Student: The target is a Roadblock/LAMTOR2 domain-containing protein from the Terrabacteria group: MELDEILSNLIENVDGAIGAAVGGLDGLLVEQFPADARVPLSSLVAENANLIRNTVNAYKTVLNLGAVGEMIVQSDKVMSYLRPITGDFFLTLVLEPKGNLGKARLMSNEAVRQLKGTLS

The starting design is a 65-residue minibinder: MEEVTLVFIDKNGKKRKVPVPLPKIVKDKRDLEDFAFWIGFEQDKDIVTVQVWKGNELLLEVKVR

The predicted pose of the binder on its target:
């Protein structure tokens, strides 16, 4: 399954989803959907890469509080849902601010399983 | 076909039970927790907790509000 197909299926199955992207921890965009998203997915990937690296290192290495499984950034305009995929990649899913987090989580669990099979 | 009972618990402790089939994408405990949260969050705003039961066994409980 292609990256854009995985992301489009994710968006289509999460009510209120605005867009999704796969990024590298180097801050570079690997893939996004939709291509013309109303939010700046490439810039969000760059910012989210910094956030994930710093937070994962802090919890695992500095604080000894284990591996970070997800991160959520709630603003008044969006909810950004962040998932590690591998050691080098992460998923960012952007929702309307009051989206159903349970549905977002469940559909992202499946998307991450599929992305792990595709990214190498 | 797998089926579970969802128990929706409101802020006053009142319970409502609903049997549901599990979606095929629910493959593990993490998926089951996220499914319970999803369905519980769609309920009336007074619902704060969802329990998942298989027969007489409580499998898990999630807070949705």
């Amino acid at each position: 399954m292609e990256l854009d197909e995985i992301l489009s299926n994710l968006i289509e199955n999460v009510d209120g989803a605005i867009g999704a992207a796969v990024g590298g921890l180097d801050g570079l965009l690997v893939e996004q959907f939709p291509a013309d998203a109303r939010v700046p997915l490439s810039s969000l990937v760059a910012e989210n890469a910094n956030l994930i690296r710093n937070t994962v290192n802090a919890y695992k290495t500095v604080l000894n509080l284990g591996a970070v499984g997800e991160m959520i950034v709630q603003s008044d305009k969006v909810m950004s849902y962040l998932r590690p995929i591998t050691g080098d990649f992460f998923l960012t899913l952007v929702l309307e601010p009051k989206g159903n987090l349970g549905k977002a989580r469940l559909m992202s669990n499946e998307a991450v399983r599929q992305l792990k099979g595709t990214l190498s | 076909m797998e089926e579970v009972t969802l128990v929706f618990i409101d802020k006053n402790g009142k319970k409502r039970k609903v049997p549901v089939p599990l979606p095929k994408i629910v493959k593990d405990k993490r998926d089951l927790e996220d499914f319970a949260f999803w369905i519980g969050f769609e309920q009336d705003k007074d619902i704060v907790t969802v329990q998942v039961w298989k027969g007489n066994e409580l499998l898990l409980e999630v807070k949705v509000r």

Where do they meet?

Tutor: Mainly along the target's helical stretch from Leu101 to Arg113, and at loop residue Asn100. The binder presents its first helix and the preceding loop, surrounding target Leu106 with Ile25, Asp31, Asp34, Phe35 and Trp38. All structures and binding outcomes here are predictions from modeling, not measurements.

Student: Each substitution is in the binder, and each variant is compared with the best so far, the working design. Is predicted binding diminished in p.Phe41Tyr?

Tutor: Yes, greatly, in the prediction. Phe41 rests against target Asn100, but the tyrosine variant has no reliable pose. The added hydroxyl may be hard to accommodate there.

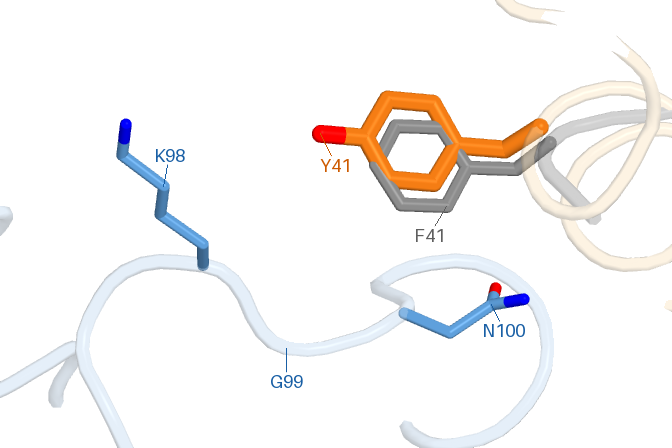
p.Phe41Tyr overlaid on the earlier pose near Gly99 and Asn100, with the old side chain gray, the new one orange and target residues blue. Only one of the repeated predictions is pictured each time, with dashes for its possible hydrogen bonds; the text counts only contacts that most of the models share.

Student: Is weaker binding expected from p.Phe35Val?

Tutor: Yes, it is expected to be much weaker. Phe35 lies against target Leu106, and with valine the complex becomes uncertain. Valine is shorter and less suited to helices, so it may leave a gap.

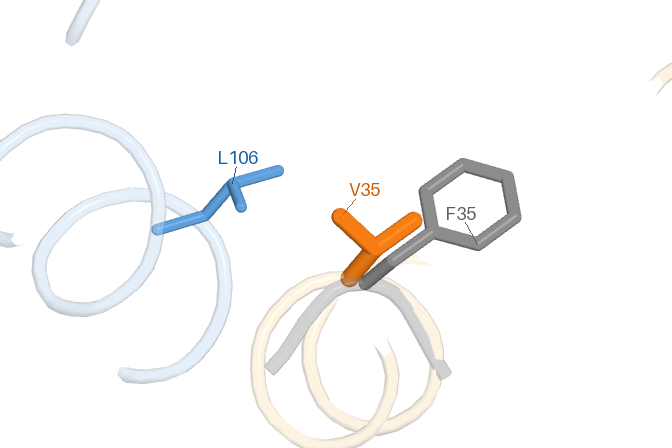
p.Phe35Val overlaid on the earlier pose beside target Leu106.

Student: How would p.Asp34Ser with p.Phe37Leu change the interaction?

Tutor: They are predicted to strengthen it. Ser34 keeps the contacts with target Arg105 and Leu106, and Leu37 those with Leu101 and Gly102, although binder positions 30 and 34 both lose hydrogen bonds to Asn109. Smaller side chains may let the helices fit together better, but neither substitution can be credited alone. This becomes the working design.

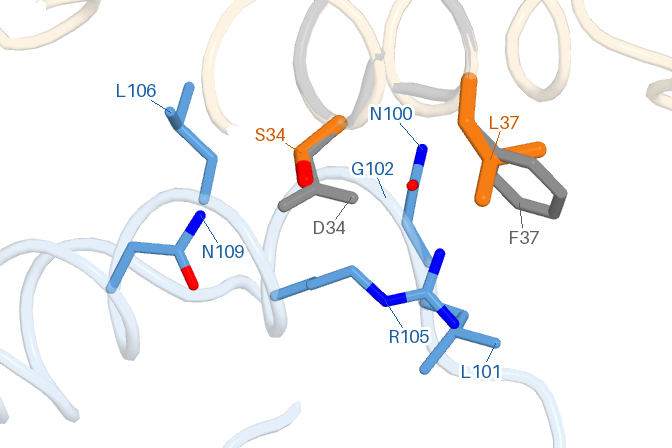
p.Asp34Ser and p.Phe37Leu with target Leu101, Gly102, Arg105, Leu106 and Asn109.

Student: Is modeled binding diminished in p.Arg30Gln?

Tutor: Yes, it is predicted to fall. Arg30 only grazes target Asn109, and glutamine finds no lasting partner. Binder Lys27 also loses its salt bridge to target Glu110, while its like-charge encounter with Arg113 gives way to packing. The lost bridge may explain the decline.

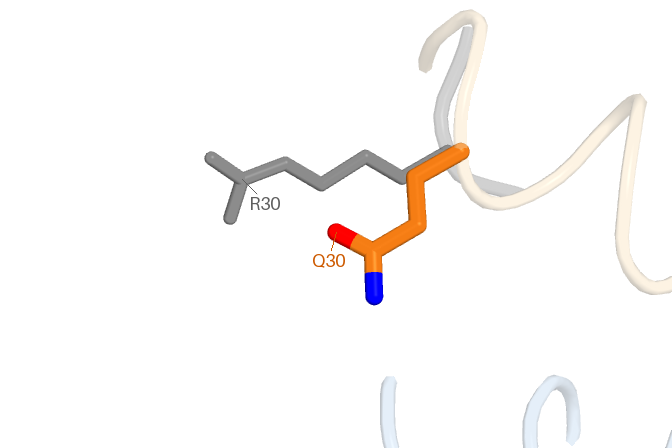
p.Arg30Gln, with no target residue near enough to draw.

Student: Is p.Asp31Asn predicted to bind less well?

Tutor: Yes, far less well, in the prediction. Asp31 touches target Leu106, hydrogen-bonds to Asn109 and forms a salt bridge with Arg113. Asparagine has a similar shape but yields no dependable pose, suggesting that the negative charge matters.

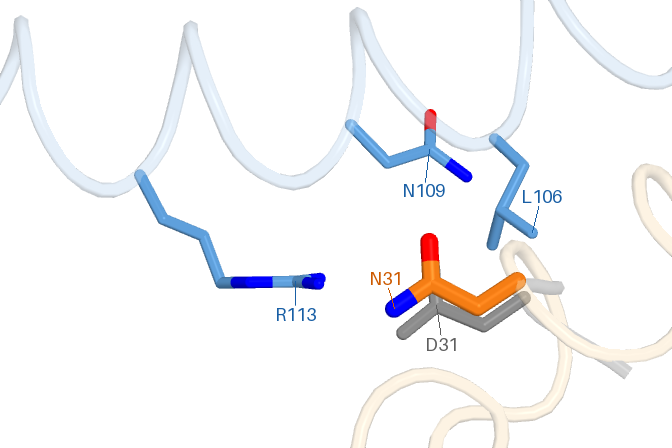
p.Asp31Asn overlaid on the earlier pose near target Leu106, Asn109 and Arg113.

Student: How would p.Phe35Gln affect the interaction?

Tutor: It would weaken it sharply, according to the model, which cannot place this variant convincingly. Glutamine is longer than valine but polar. Together the two variants suggest that covering target Leu106 takes both bulk and nonpolar character.

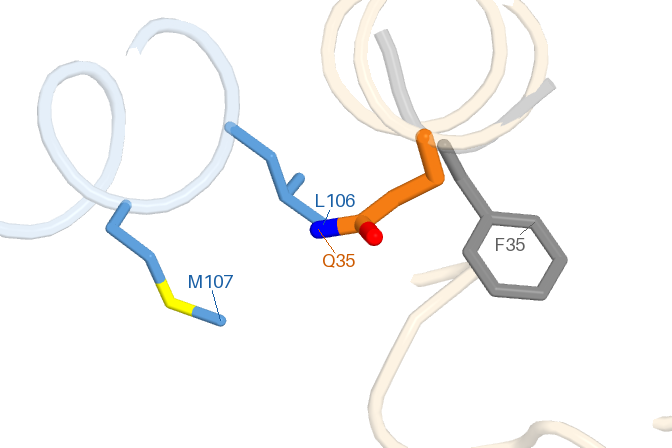
p.Phe35Gln overlaid on the earlier pose beside target Leu106 and Met107.

Student: Does p.Val26Thr with p.Phe41Pro diminish computed binding?

Tutor: Yes, the predicted loss is large, with no clear pose. Val26 touches target Leu106, where threonine would introduce a hydroxyl, and proline could distort the helix where Phe41 meets Asn100. Either or both could be responsible.

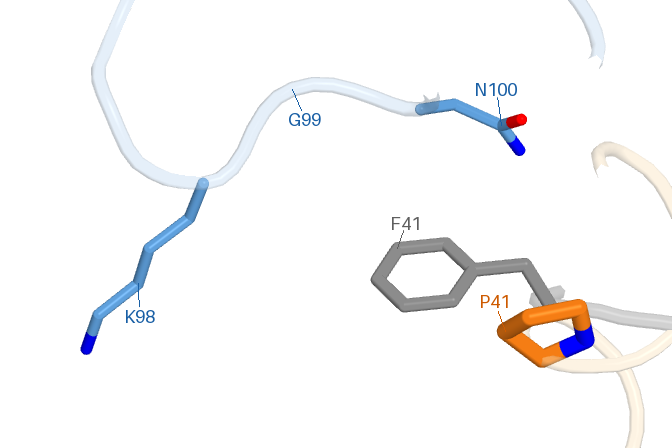
p.Phe41Pro overlaid on the earlier pose near target Gly99 and Asn100.

Student: Is weaker binding predicted for p.Ile25Trp with p.Glu42Asn?

Tutor: Yes, much weaker binding is predicted, and the docking is unresolved. Ile25 nestles against target Leu106 and Met107, and its backbone hydrogen-bonds to Arg113, whereas Glu42 only brushes Asn100. That makes the tryptophan the likelier cause, though this pair cannot establish it.

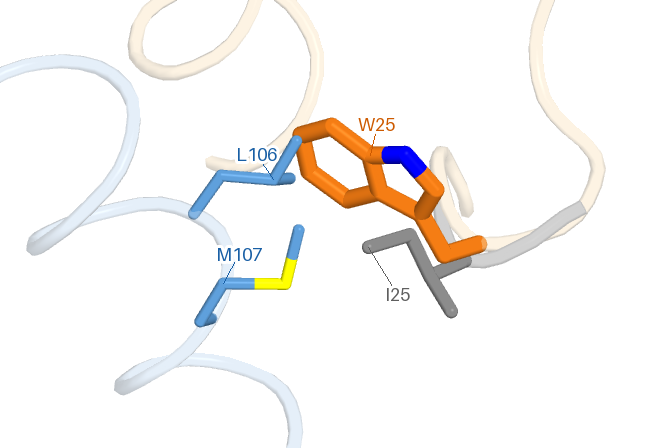
p.Ile25Trp from the double variant, overlaid on the earlier pose by target Leu106 and Met107.

Student: What would p.Ile25Trp do alone?

Tutor: It is predicted to weaken binding severely, again without a trustworthy pose. Tryptophan therefore suffices for the loss, probably because its ring is too large for isoleucine's place. The effect of Asn42 remains unknown.

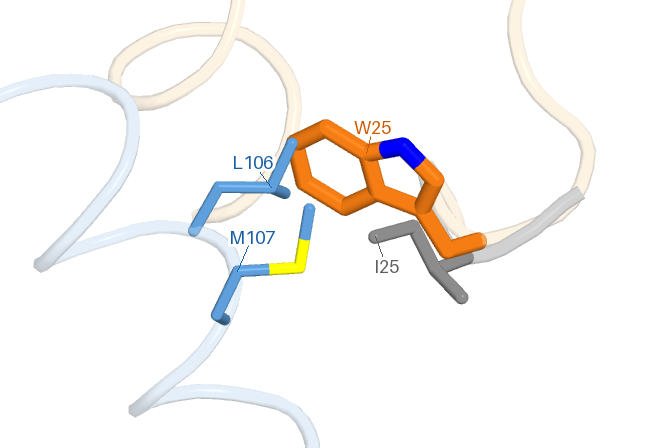
p.Ile25Trp alone, overlaid on the earlier pose by target Leu106 and Met107.

Student: Is predicted binding diminished in p.Asp28Leu?

Tutor: Yes, heavily, in the model, and no firm pose emerges. Asp28 makes only glancing contact with target Arg113, so the contacts don't explain this. Its charge might help at a distance, or it might shape the binder's loop.

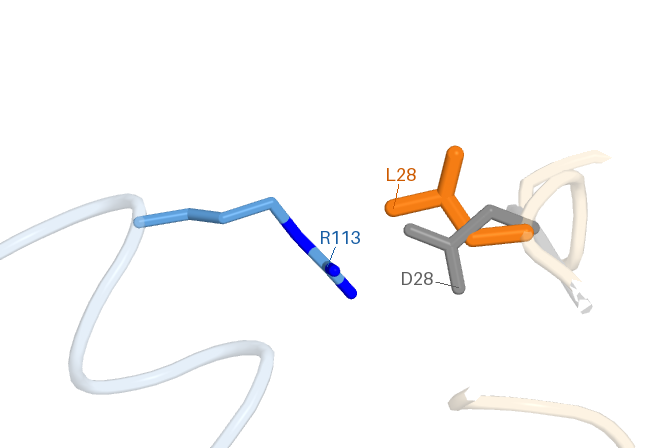
p.Asp28Leu overlaid on the earlier pose near target Arg113.

Student: Is poorer binding expected from p.Phe41Met?

Tutor: No, better binding is expected. Methionine keeps the contact with target Asn100 and also reaches Leu101, although binder Trp38 stops packing against Asn100. A flexible nonpolar chain may follow this surface better than a ring or proline. Met41 joins the working design.

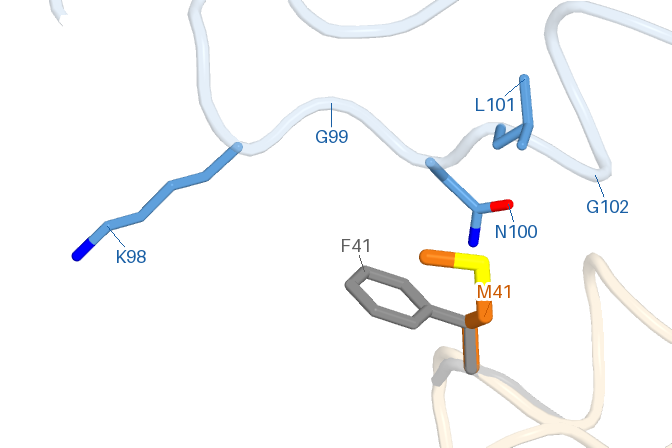
p.Phe41Met beside target Asn100, Leu101 and Gly102.

Student: How would p.Arg30Asp change the interaction?

Tutor: The prediction is that it strengthens it. Arg30 now sits near target Arg83, positive against positive. Aspartate removes that pairing and hydrogen-bonds to Asn109. Since neutral glutamine fared worse in the earlier design, removing the positive charge seems insufficient, and the new bond or negative charge probably helps. Asp30 is carried forward.

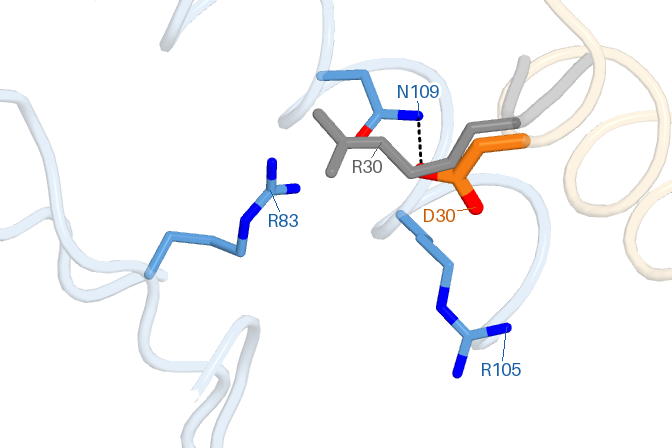
p.Arg30Asp with target Arg83, Arg105 and Asn109.

Student: Does p.Ser34Tyr with p.Trp38Ile diminish modeled binding?

Tutor: Yes, drastically, in the prediction, leaving no credible pose. Trp38 spans target Gly102, Lys103, Leu106 and Met107 and has a backbone hydrogen bond with Asn100. Isoleucine could hardly cover as much, while tyrosine may crowd Arg105 and Leu106 where Ser34 fits. Their effects cannot be separated.

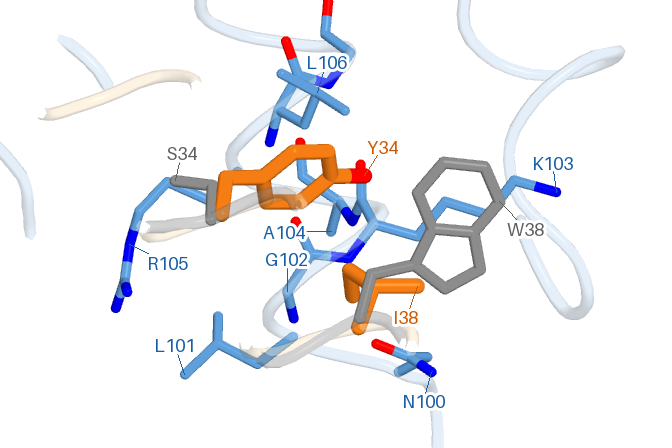
p.Ser34Tyr and p.Trp38Ile overlaid on the earlier pose along target Asn100 to Met107.

Student: Is p.Met41Asp expected to bind less well?

Tutor: Yes, weaker binding is predicted. Aspartate loses target Leu101 and scarcely reaches Asn100. A short, charged side chain apparently cannot replace methionine's nonpolar packing.

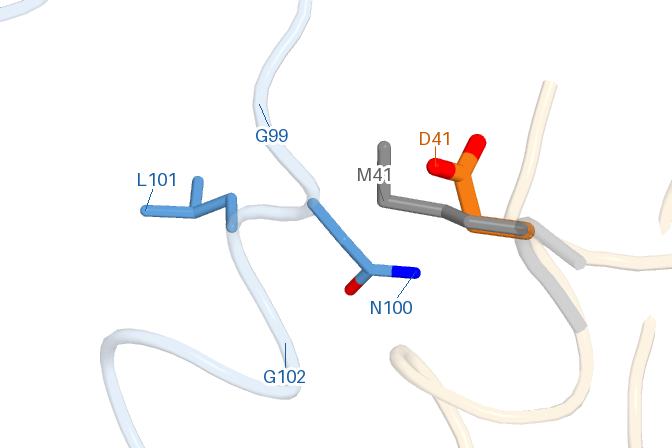
p.Met41Asp near target Asn100 and Leu101.

Student: How would p.Asp31Asn affect the present working design?

Tutor: It would again weaken predicted binding greatly, with no settled pose. Even with Asp30 next door, position 31 seems to need its own charge facing target Arg113.

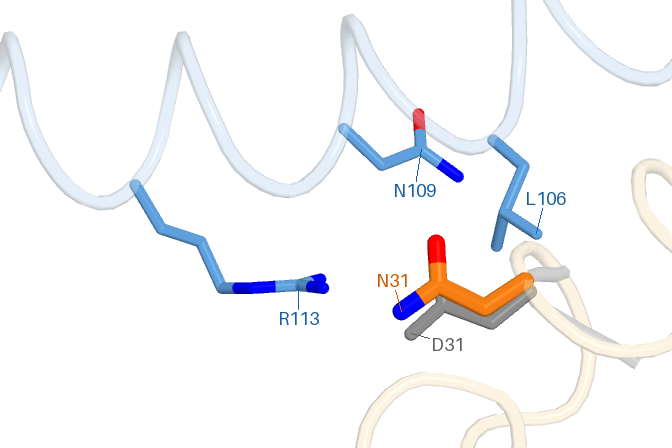
p.Asp31Asn overlaid on the working design's pose near target Leu106, Asn109 and Arg113.

Student: Is computed binding diminished in p.Leu37Pro?

Tutor: Yes, the modeled drop is steep and the pose unreliable. Leu37 lies against target Leu101 and Gly102. Proline lacks the backbone hydrogen a helix needs, so it probably disturbs this contact and neighboring Trp38.

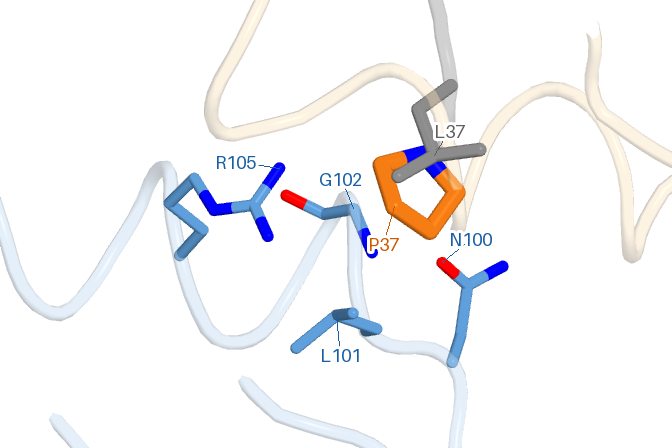
p.Leu37Pro overlaid on the earlier pose near target Leu101, Gly102 and Arg105.

Student: Is weaker binding expected from p.Asp31Ser with p.Leu37Ile?

Tutor: Yes, it is predicted to be far weaker, with no convincing complex. Serine cannot form Asp31's salt bridge to target Arg113, and isoleucine branches closer to the backbone than leucine, which may alter the fit at Leu101 and Gly102. The asparagine results point toward position 31, but isoleucine's share is unknown.

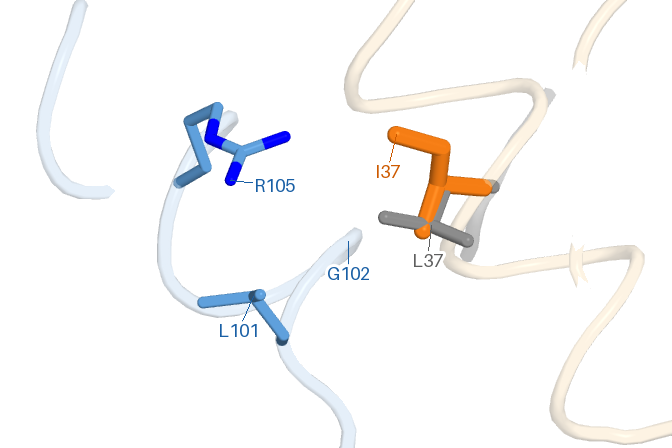
p.Leu37Ile overlaid on the earlier pose near target Leu101, Gly102 and Arg105.

Student: Which design is best overall?

Tutor: The one carrying p.Arg30Asp, p.Asp34Ser, p.Phe37Leu and p.Phe41Met: MEEVTLVFIDKNGKKRKVPVPLPKIVKDKDDLESFALWIGMEQDKDIVTVQVWKGNELLLEVKVR

It is predicted to bind far better than the start, with a confidently modeled interface.

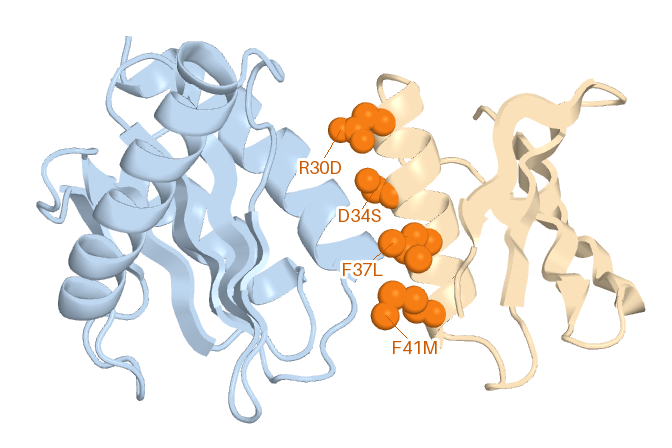
The final complex, with the target pale blue, the binder pale orange and side chains that differ from the start as orange spheres.

Student: So what does this target want from a binder?

Tutor: The predictions favor nonpolar cover around target Leu106 and Met107, supplied by binder Ile25, Val26, Phe35 and Trp38. Toward target Asn109 and Arg113 they favor acidic side chains, Asp30 and especially Asp31, with binder Lys27 pairing with Glu110. Along target Asn100 to Leu106 they favor small Ser34 and nonpolar Leu37, supported as a pair, and flexible Met41.

They disfavor neutralizing Asp31, replacing Asp28 with leucine, putting tryptophan at 25, making 35 small or polar, placing tyrosine or aspartate at 41, and introducing proline into the helix. The case for keeping Val26 and Trp38 is less direct, because each changes only alongside another substitution.